# Reviewing a nanobody interface on a Flavobacterium lipocalin family protein

Target, a lipocalin family protein from Flavobacterium: MKKIIVLILFVSLGCSDSEDNSNGLMMNKIVGDWKLVGYYDDEEDPETGLNYHTVENGFETTFRQNKTFETTFIPSGTYSGKFNIANDSILTFNYATTPSGISNPERFKILILNDNVLEYVAPGAIFGPQLRLEKINNP

Starting nanobody (VHH), with both chains numbered sequentially from their first residue: QVQLVESGGGLVQAGGSLRLSCAASGFTVISNNMAWYRQAPGKEREWVAAIYAYVGVLKYADSVKGRFTISRDNAKNTVYLQMNSLKPEDTAVYYCYVYFGENYWGQGTQVTVSA

Computed backbone of the complex, before any changes:
């Protein structure tokens, strides 16, 4: 007697799983504590010949797994809210209380995100630096 | 809404000084990167100076280094361009610029430097 096995192939929507895995990879990389360490602009440093400039005492931003953030980017204090990454490149900050003089939401384009480095720019600006943040290794 | 209003332009003899002001509303000058641009007749608009928000870094085009100084007054929400040792080549309409979700320009102020 032949066994007839009806194999139901669930083709997992690869876009859904891939988007979840891609968002998970972005979340795994961005979650943590970050510090501004430098910036790039169009001016070369005359000593190094590089368009990169170091920053002492840069601002700090924490991204959490629950899509919340906390930052000292605004000089008047510490601000918080929710963040999102769309299209694997658009980082959006939605401040819970809008800081004075800051666009809310505030959007940046991510240019580099790996385990140790986050670099981003204002995506439509004619002028402005590319910021480099590095992940803080706490003991 | 975001608004930038330049003032302080005028006619000045070569070697003289002017201070331009950019009064800002709808955002704060301390929290946003700001720049001055200028456009001479028949030329493209060119960058002159900038101040970066959180670090306060000052940047200048080579043609104005040592002569121009950008600054800001946070209480007045105003950015300044102090222009010293003015040359006829500095004759232009000067524009204030900010990116605040999108790009914004003032209407400009005329600076004319006579020989």
């Amino acid at each position: 007697m032949k066994k007839i096995i009806v194999l139901i192939l669930f083709v997992s929507l690869g876009c859904s799983d891939s988007e979840d895995n891609s968002n998970g990879l972005m979340m795994n990389k961005i979650v943590g504590d970050w510090k501004l360490v430098g910036y790039y602009d169009d001016e070369e440093d005359p000593e190094t010949g590089l368009n990169y400039h170091t920053v002492e005492n840069g601002f700090e931003t924490t991204f959490r797994q629950n899509k919340t953030f906390e930052t000292t980017f605004i000089p008047s204090g510490t601000y918080s809210g929710k963040f999102n990454i769309a299209n694997d490149s658009i980082l959006t900050f939605n401040y819970a209380t809008t800081p004075s003089g800051i666009s809310n939401p505030e959007r940046f384009k991510i240019l580099i995100l790996n385990d140790n480095v986050l670099e981003y720019v204002a995506p439509g600006a004619i002028f402005g630096p590319q910021l480099r943040l590095e992940k803080i290794n706490n003991p | 809404q975001v608004q930038l209003v330049e003032s302080g332009g005028g006619l000045v003899q070569a070697g003289g000084s002017l201070r331009l002001s950019c009064a800002a509303s709808g955002f704060t000058v301390i929290s946003n990167n700001m720049a001055w641009y200028r456009q001479a007749p028949g030329k493209e608009r060119e960058w002159v100076a900038a101040i970066y928000a959180y670090v306060g870094v000052l940047k200048y085009a080579d043609s104005v280094k040592g002569r121009f100084t950008i600054s800001r007054d946070n209480a007045k929400n105003t950015v300044y361009l102090q222009m010293n040792s003015l040359k006829p080549e500095d004759t232009a309409v000067y524009y204030c610029y900010v990116y605040f979700g999108e790009n914004y320009w003032g209407q400009g102020t005329q600076v004319t430097v006579s020989a």

Every structure described here is a computed model, and every change in binding was predicted, not measured.

## CDR2 and CDR3 around target residues 122–127

The first variant is A50->V, made in the starting design. A50 sits in CDR2, where its small methyl side chain rests against the target's F127. The replacement keeps the position nonpolar but adds bulk. Engagement of the target by the A50->V variant is predicted to wane, and by a large margin, so A50 stays. The model gives no trustworthy placement for V50, so its contacts cannot be read. A plausible inference is that the space beside F127 suits alanine and has little room for a larger side chain.

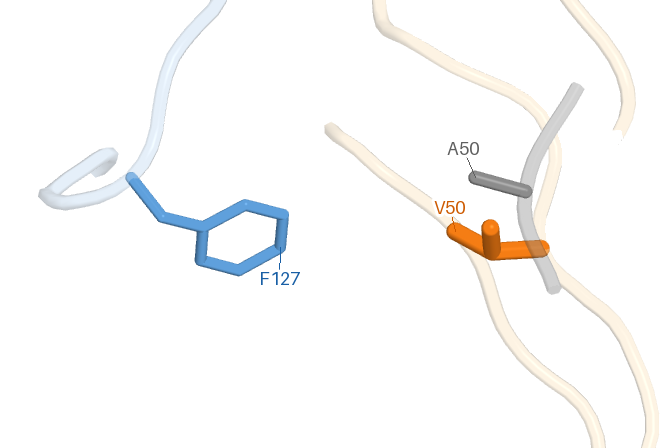
Close-up of A50->V, with the old side chain in gray, the new one in orange and the target's F127 in blue. In every panel, a dashed line is a polar contact in that particular model; the text goes by what most predictions agree on, which may be fewer bonds.

Next comes Y99->G, in CDR3. Y99 lays its aromatic ring against the target's A122, G124 and A125, a stretch of small residues. Glycine has no side chain to put there. The predicted affinity of the Y99->G variant for the target is lower than that of the best design so far, which remains the starting design. No reliable pose is available for G99. The likely reason is the loss of the ring, which leaves this small-residue surface without a partner.

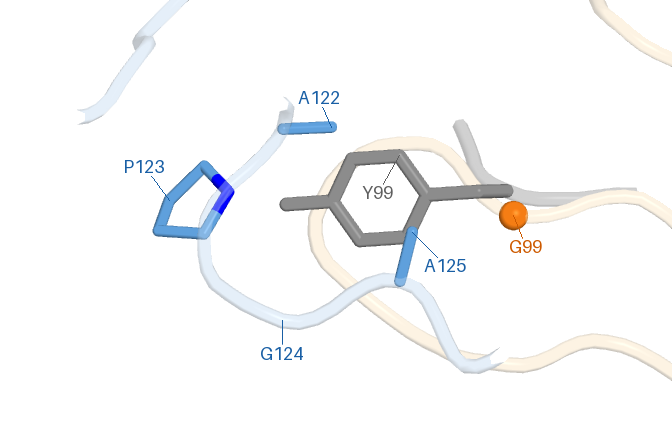
Close-up of Y99->G, laid onto the earlier design's pose, with the target's A122, P123, G124 and A125.

The third variant is N103->Y, also in CDR3. N103 reaches the target with its side-chain amide, hydrogen-bonding to the backbone of G124 and I126 while also resting against I126. Tyrosine is larger and aromatic, and it carries a hydroxyl in place of the amide. Carrying N103->Y, the complex with the target is predicted to be much less stable than the best design so far, and N103 is kept. Y103 has no dependable placement in the model. The inference is that a bulky ring cannot stand in for a compact amide that serves two backbone partners.

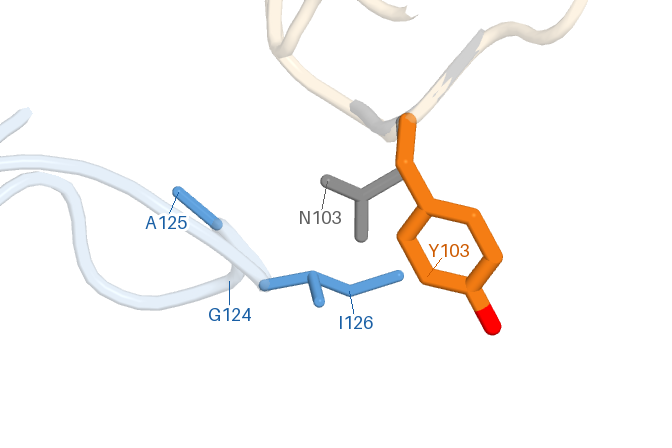
Close-up of N103->Y, laid onto the earlier design's pose, with the target's G124, A125 and I126.

## CDR1, position 54 and the target's S100–S103 loop

The work moves to CDR1 with T28->Q. T28 hydrogen-bonds through its side chain to the backbone of the target's S100 and touches G101. Glutamine is longer and ends in an amide. According to the prediction, T28->Q makes the binder better at holding the target, and Q28 is carried forward. The contacts explain this only in part. Q28 still touches G101 but no longer makes the bond to S100. The neighboring binder residue S31 now makes that bond instead, while Y99 loses its contact with G124. The exchange looks roughly even, so the source of the predicted gain remains open.

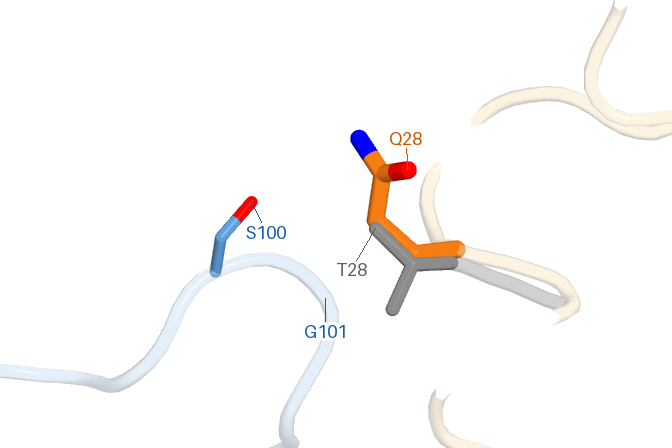
Close-up of T28->Q, with the target's S100 and G101.

With Q28 in place, the next variant is Y54->R in CDR2. In the best design so far, Y54 sets its ring against the target's F73. Arginine trades that ring for a long, flexible, positively charged side chain. With Y54->R, the predicted hold of the binder on the target tightens, and R54 joins the best design. R54 lies along both F59 and F73 and forms a salt bridge with the target's E106. There are small shifts nearby: binder V55 loses its contact with the target's own V55, and K59 now touches E43 but no longer rests against Y39. The added charge pairing is a reasonable explanation, since the arginine keeps its contact with F73 as well.

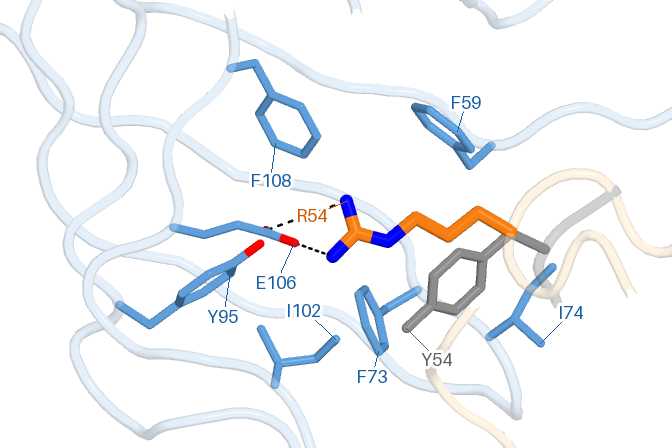
Close-up of Y54->R, with the target's F59, F73, I74, Y95, I102, E106 and F108.

The following variant pairs N33->D in CDR1 with F100->Y in CDR3. N33 makes only slight contact with the target's G128 and P129, while F100 rests against G101, I102 and S103. The first replacement swaps a neutral amide for a negative charge, and the second adds a hydroxyl to an aromatic ring. Engagement of the target by the N33->D + F100->Y variant is predicted to intensify, and both replacements are carried forward. D33 still touches G128 and P129 only lightly. Y100 keeps I102 and S103 but gives up G101. Elsewhere in CDR1, Q28 gains a hydrogen bond to S100, and I30 comes to rest against the same residue. Because the two changes arrived together, the gain cannot be assigned to either one.

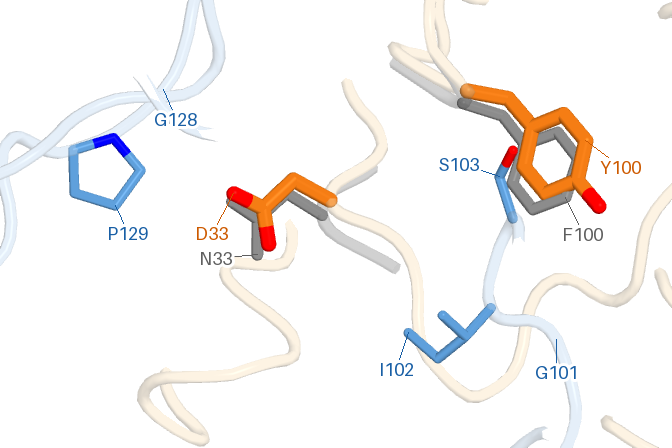
Close-up of N33->D + F100->Y, with the target's G101, I102, S103, G128 and P129.

## Positions 103 and 54 revisited

Position 103 is tried again with N103->L. N103 still hydrogen-bonds to the backbone of G124 and I126, and it now rests against A125 as well as I126. Leucine is close to asparagine in size but entirely nonpolar. The predicted affinity of the N103->L variant for the target is far lower than that of the best design so far, so N103 stays. This result is informative because L103 does have a readable pose: it keeps its contacts with A125 and I126 and loses both hydrogen bonds. The likely inference is that the amide's polar contacts matter more here than the nonpolar ones.

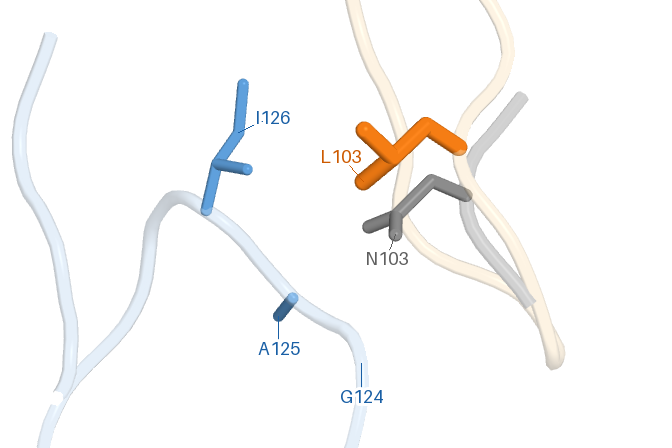
Close-up of N103->L, with the target's G124, A125 and I126.

The next variant, R54->Y, restores the starting residue at position 54, now in the company of D33 and Y100. R54 touches F73 and pairs its charge with E106. Carrying R54->Y, the complex with the target is predicted to be much less stable than the best design so far, and R54 is retained. Y54 has no trustworthy pose. The result agrees in direction with the earlier exchange at this position, and losing the positive charge near E106 is a plausible cause.

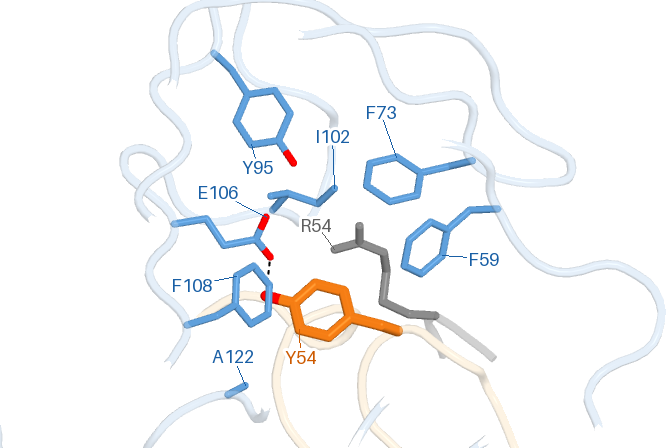
Close-up of R54->Y, with the target's F59, F73, Y95, I102, E106, F108 and A122.

A related variant combines R54->Y with Y100->F, restoring the starting residues at both positions. R54 has the contacts just described, and Y100 rests against I102 and S103. According to the prediction, R54->Y + Y100->F makes the binder much worse at holding the target, and neither replacement is kept. Neither new side chain has a dependable placement. Since R54->Y alone already brings a large predicted loss, this variant does not show what the hydroxyl of Y100 contributes.

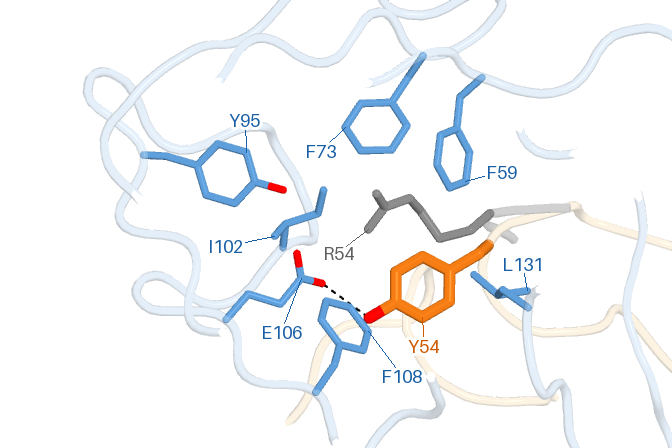
Close-up of R54->Y + Y100->F at position 54, with the target's F59, F73, Y95, I102, E106, F108 and L131.

## CDR2 and CDR3 from target Y39 to F127

The next variant is Y52->V + K59->R, both in CDR2. Y52 is a hub: its ring meets the target's Y39, D41, F127 and P129, and it also hydrogen-bonds to D41. K59 forms salt bridges with D41 and E43. Valine removes both the ring and the hydroxyl, while arginine keeps the positive charge in a larger group. With Y52->V + K59->R, the predicted hold of the binder on the target loosens greatly, so Y52 and K59 both stay. No reliable contacts can be read for either replacement. Valine cannot reproduce tyrosine's hydrogen bond, which may contribute, but the pair does not reveal how the loss is shared.

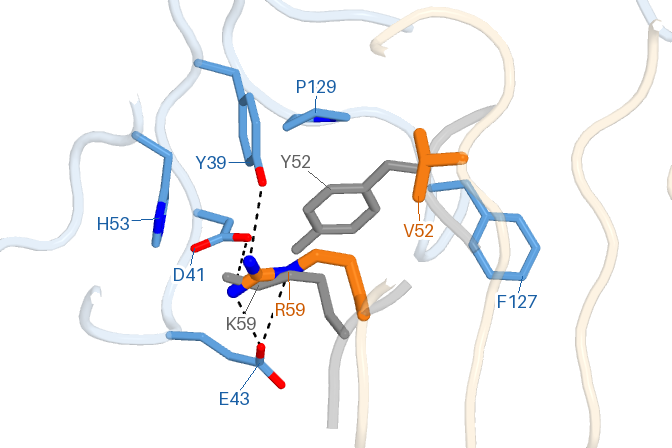
Close-up of Y52->V + K59->R, with the target's Y39, D41, E43, H53, F127 and P129.

V55->G + Y97->F changes one residue in CDR2 and one in CDR3. V55 rests against the target's Y39. Y97 touches I126 and F127 and hydrogen-bonds to the backbone of both. Glycine removes a nonpolar side chain, and phenylalanine keeps the ring but drops the hydroxyl. Engagement of the target by the V55->G + Y97->F variant is predicted to wane sharply, and the best design is unchanged. The model places neither new residue reliably. Phenylalanine's side chain cannot hydrogen-bond as tyrosine's does, a possible factor, though the lost valine may matter too.

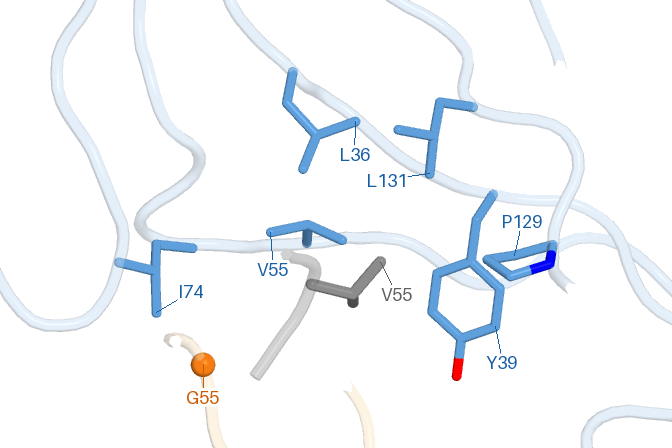
Close-up of V55->G from the V55->G + Y97->F variant, laid onto the earlier design's pose, with the target's L36, Y39, V55, I74, P129 and L131.

CDR3 then takes Y97->H + Y99->A. Y97 has the contacts just given. Y99 now touches A122, P123 and A125 and hydrogen-bonds to the backbone of P123. Histidine is a smaller, more polar ring, and alanine is little more than a stub. The predicted affinity of the Y97->H + Y99->A variant for the target is far lower than that of the best design so far, and both tyrosines remain. H97 only grazes I126, and A99 keeps A125 alone. The contacts that Q28 and I30 made with S100 disappear too. Losing so much aromatic surface and hydrogen bonding fits the prediction. The earlier Y99->G result suggests that position 99 has a share in it, but the split is unknown.

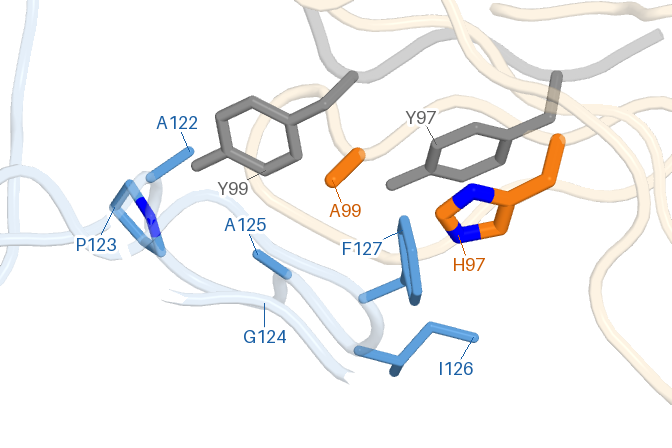
Close-up of Y97->H + Y99->A, with the target's A122, P123, G124, A125, I126 and F127.

Y52->H tests position 52 by itself. Y52 still meets Y39, D41, F127 and P129 and bonds to D41. Histidine can also hydrogen-bond, but its ring is smaller and more polar. Carrying Y52->H, the complex with the target is predicted to be less stable than the best design so far, so Y52 stays. H52 keeps its contacts with Y39, F127 and P129 and its hydrogen bond to D41, but it no longer rests against D41. Binder A35 also loses its contact with F127. The smaller ring probably fills this site less completely.

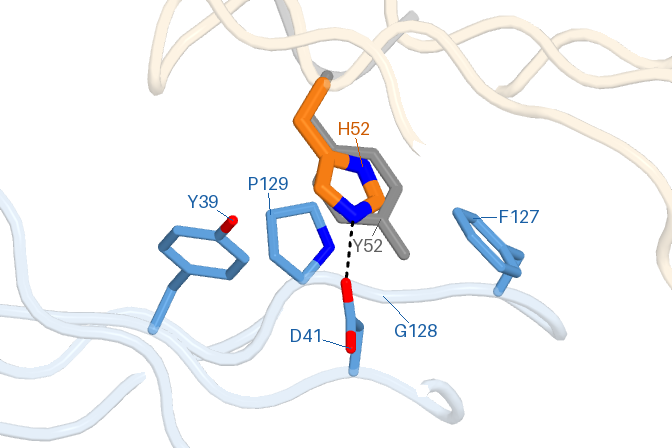
Close-up of Y52->H, with the target's Y39, D41, F127, G128 and P129.

The same position changes again in D33->E + Y52->K. D33 lies lightly against G128 and P129, and Y52 has the contacts already described. Glutamate keeps the negative charge on a longer side chain, while lysine replaces the ring with a flexible positive one. According to the prediction, D33->E + Y52->K makes the binder much worse at holding the target, and neither replacement is adopted. Neither has a dependable pose. A positive charge near D41 might look attractive, but lysine gives up the aromatic surface that Y52 offers. How much E33 adds to the loss is not resolved.

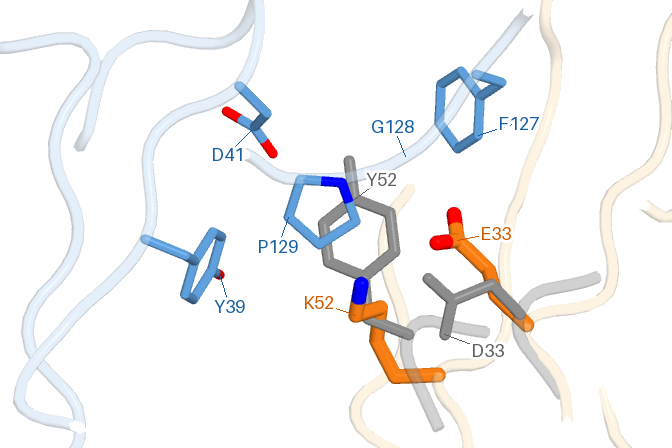
Close-up of D33->E + Y52->K, laid onto the earlier design's pose, with the target's Y39, D41, F127, G128 and P129.

## CDR1 beside target S100 and G101

The last variant is S31->N + N32->T. S31 hydrogen-bonds to the backbone of S100 and touches G101 and I102, while N32 hydrogen-bonds to the backbone of G101. Asparagine gives position 31 a longer, amide-bearing side chain, and threonine gives position 32 a shorter, branched one. With S31->N + N32->T, the predicted hold of the binder on the target tightens, and both replacements enter the best design. N31 keeps the bond to S100 and reaches F73, while T32 makes only slight contact with G101. Nearby, R54 gives up its salt bridge with E106 and gains a hydrogen bond to the backbone of T72. With contacts both won and lost, the model does not settle which replacement helps or why.

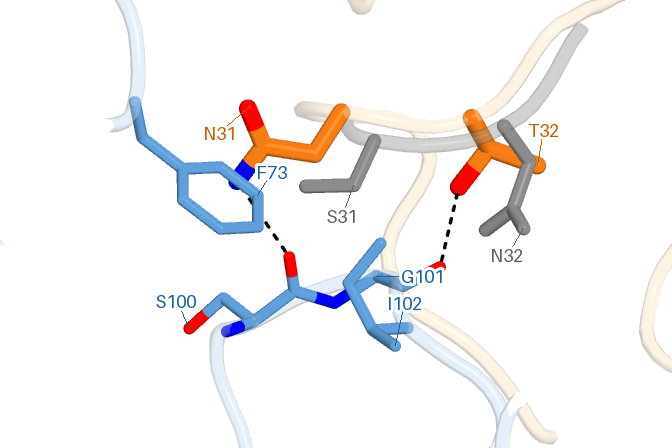
Close-up of S31->N + N32->T, with the target's F73, S100, G101 and I102.

## The complete interface

The overall best design is this last one, which combines T28->Q, S31->N, N32->T, N33->D, Y54->R and F100->Y. Its binding is predicted to be far stronger than that of the starting design: QVQLVESGGGLVQAGGSLRLSCAASGFQVINTDMAWYRQAPGKEREWVAAIYARVGVLKYADSVKGRFTISRDNAKNTVYLQMNSLKPEDTAVYYCYVYYGENYWGQGTQVTVSA

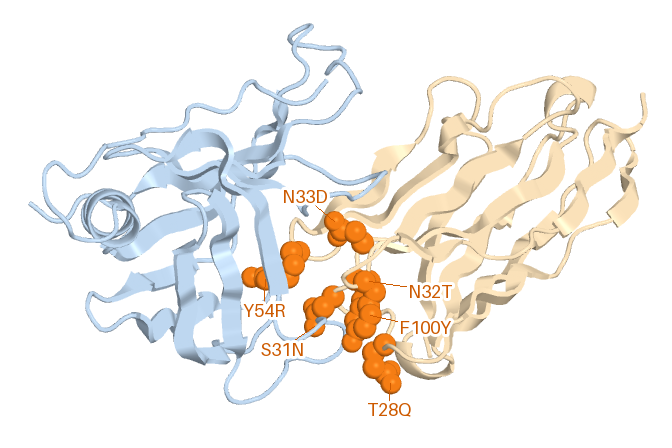
The whole final complex, with the target in pale blue, the binder in pale orange and the side chains that differ from the start shown as orange spheres.

## What this target wants from a binder

The predictions favor a binder that matches three different surfaces. Around the target's A122–F127, they favor tyrosine at 97 and 99 and asparagine at 103. Position 103 has the clearest lesson: a large aromatic and a nonpolar side chain each bring a large predicted loss, which points to a compact amide that can bond to the backbone of G124 and I126. At 99, removing the side chain is unfavorable on its own. At 97, the evidence for tyrosine comes only from paired changes. Position 50, facing F127, favors alanine over the bulkier valine.

Around Y39, D41 and E43, the predictions favor an aromatic residue at 52 that can also hydrogen-bond. Tyrosine is preferred to histidine directly, and the paired variants with valine or lysine also do poorly. Positive charge at K59 and K65 suits the acidic D41 and E43, though K65 was never varied and arginine at 59 was not tested alone. V55 is best left in place, with the caution that its loss was seen only alongside another change. Binder D62 lies near E43 with the same negative charge, so it is a reasonable position to examine next.

Along F59, F73 and the S100–S103 loop, arginine is favored over tyrosine at 54 in every comparison. Its salt bridge with E106 is absent from the final model, so that contact should not be treated as essential. In CDR1, Q28 is favored by itself, whereas N31 with T32, and D33 with Y100, are supported only as pairs. The changes to avoid are those that strip the tyrosines from 52 and 99, remove the amide at 103, add bulk at 50, or return 54 to tyrosine.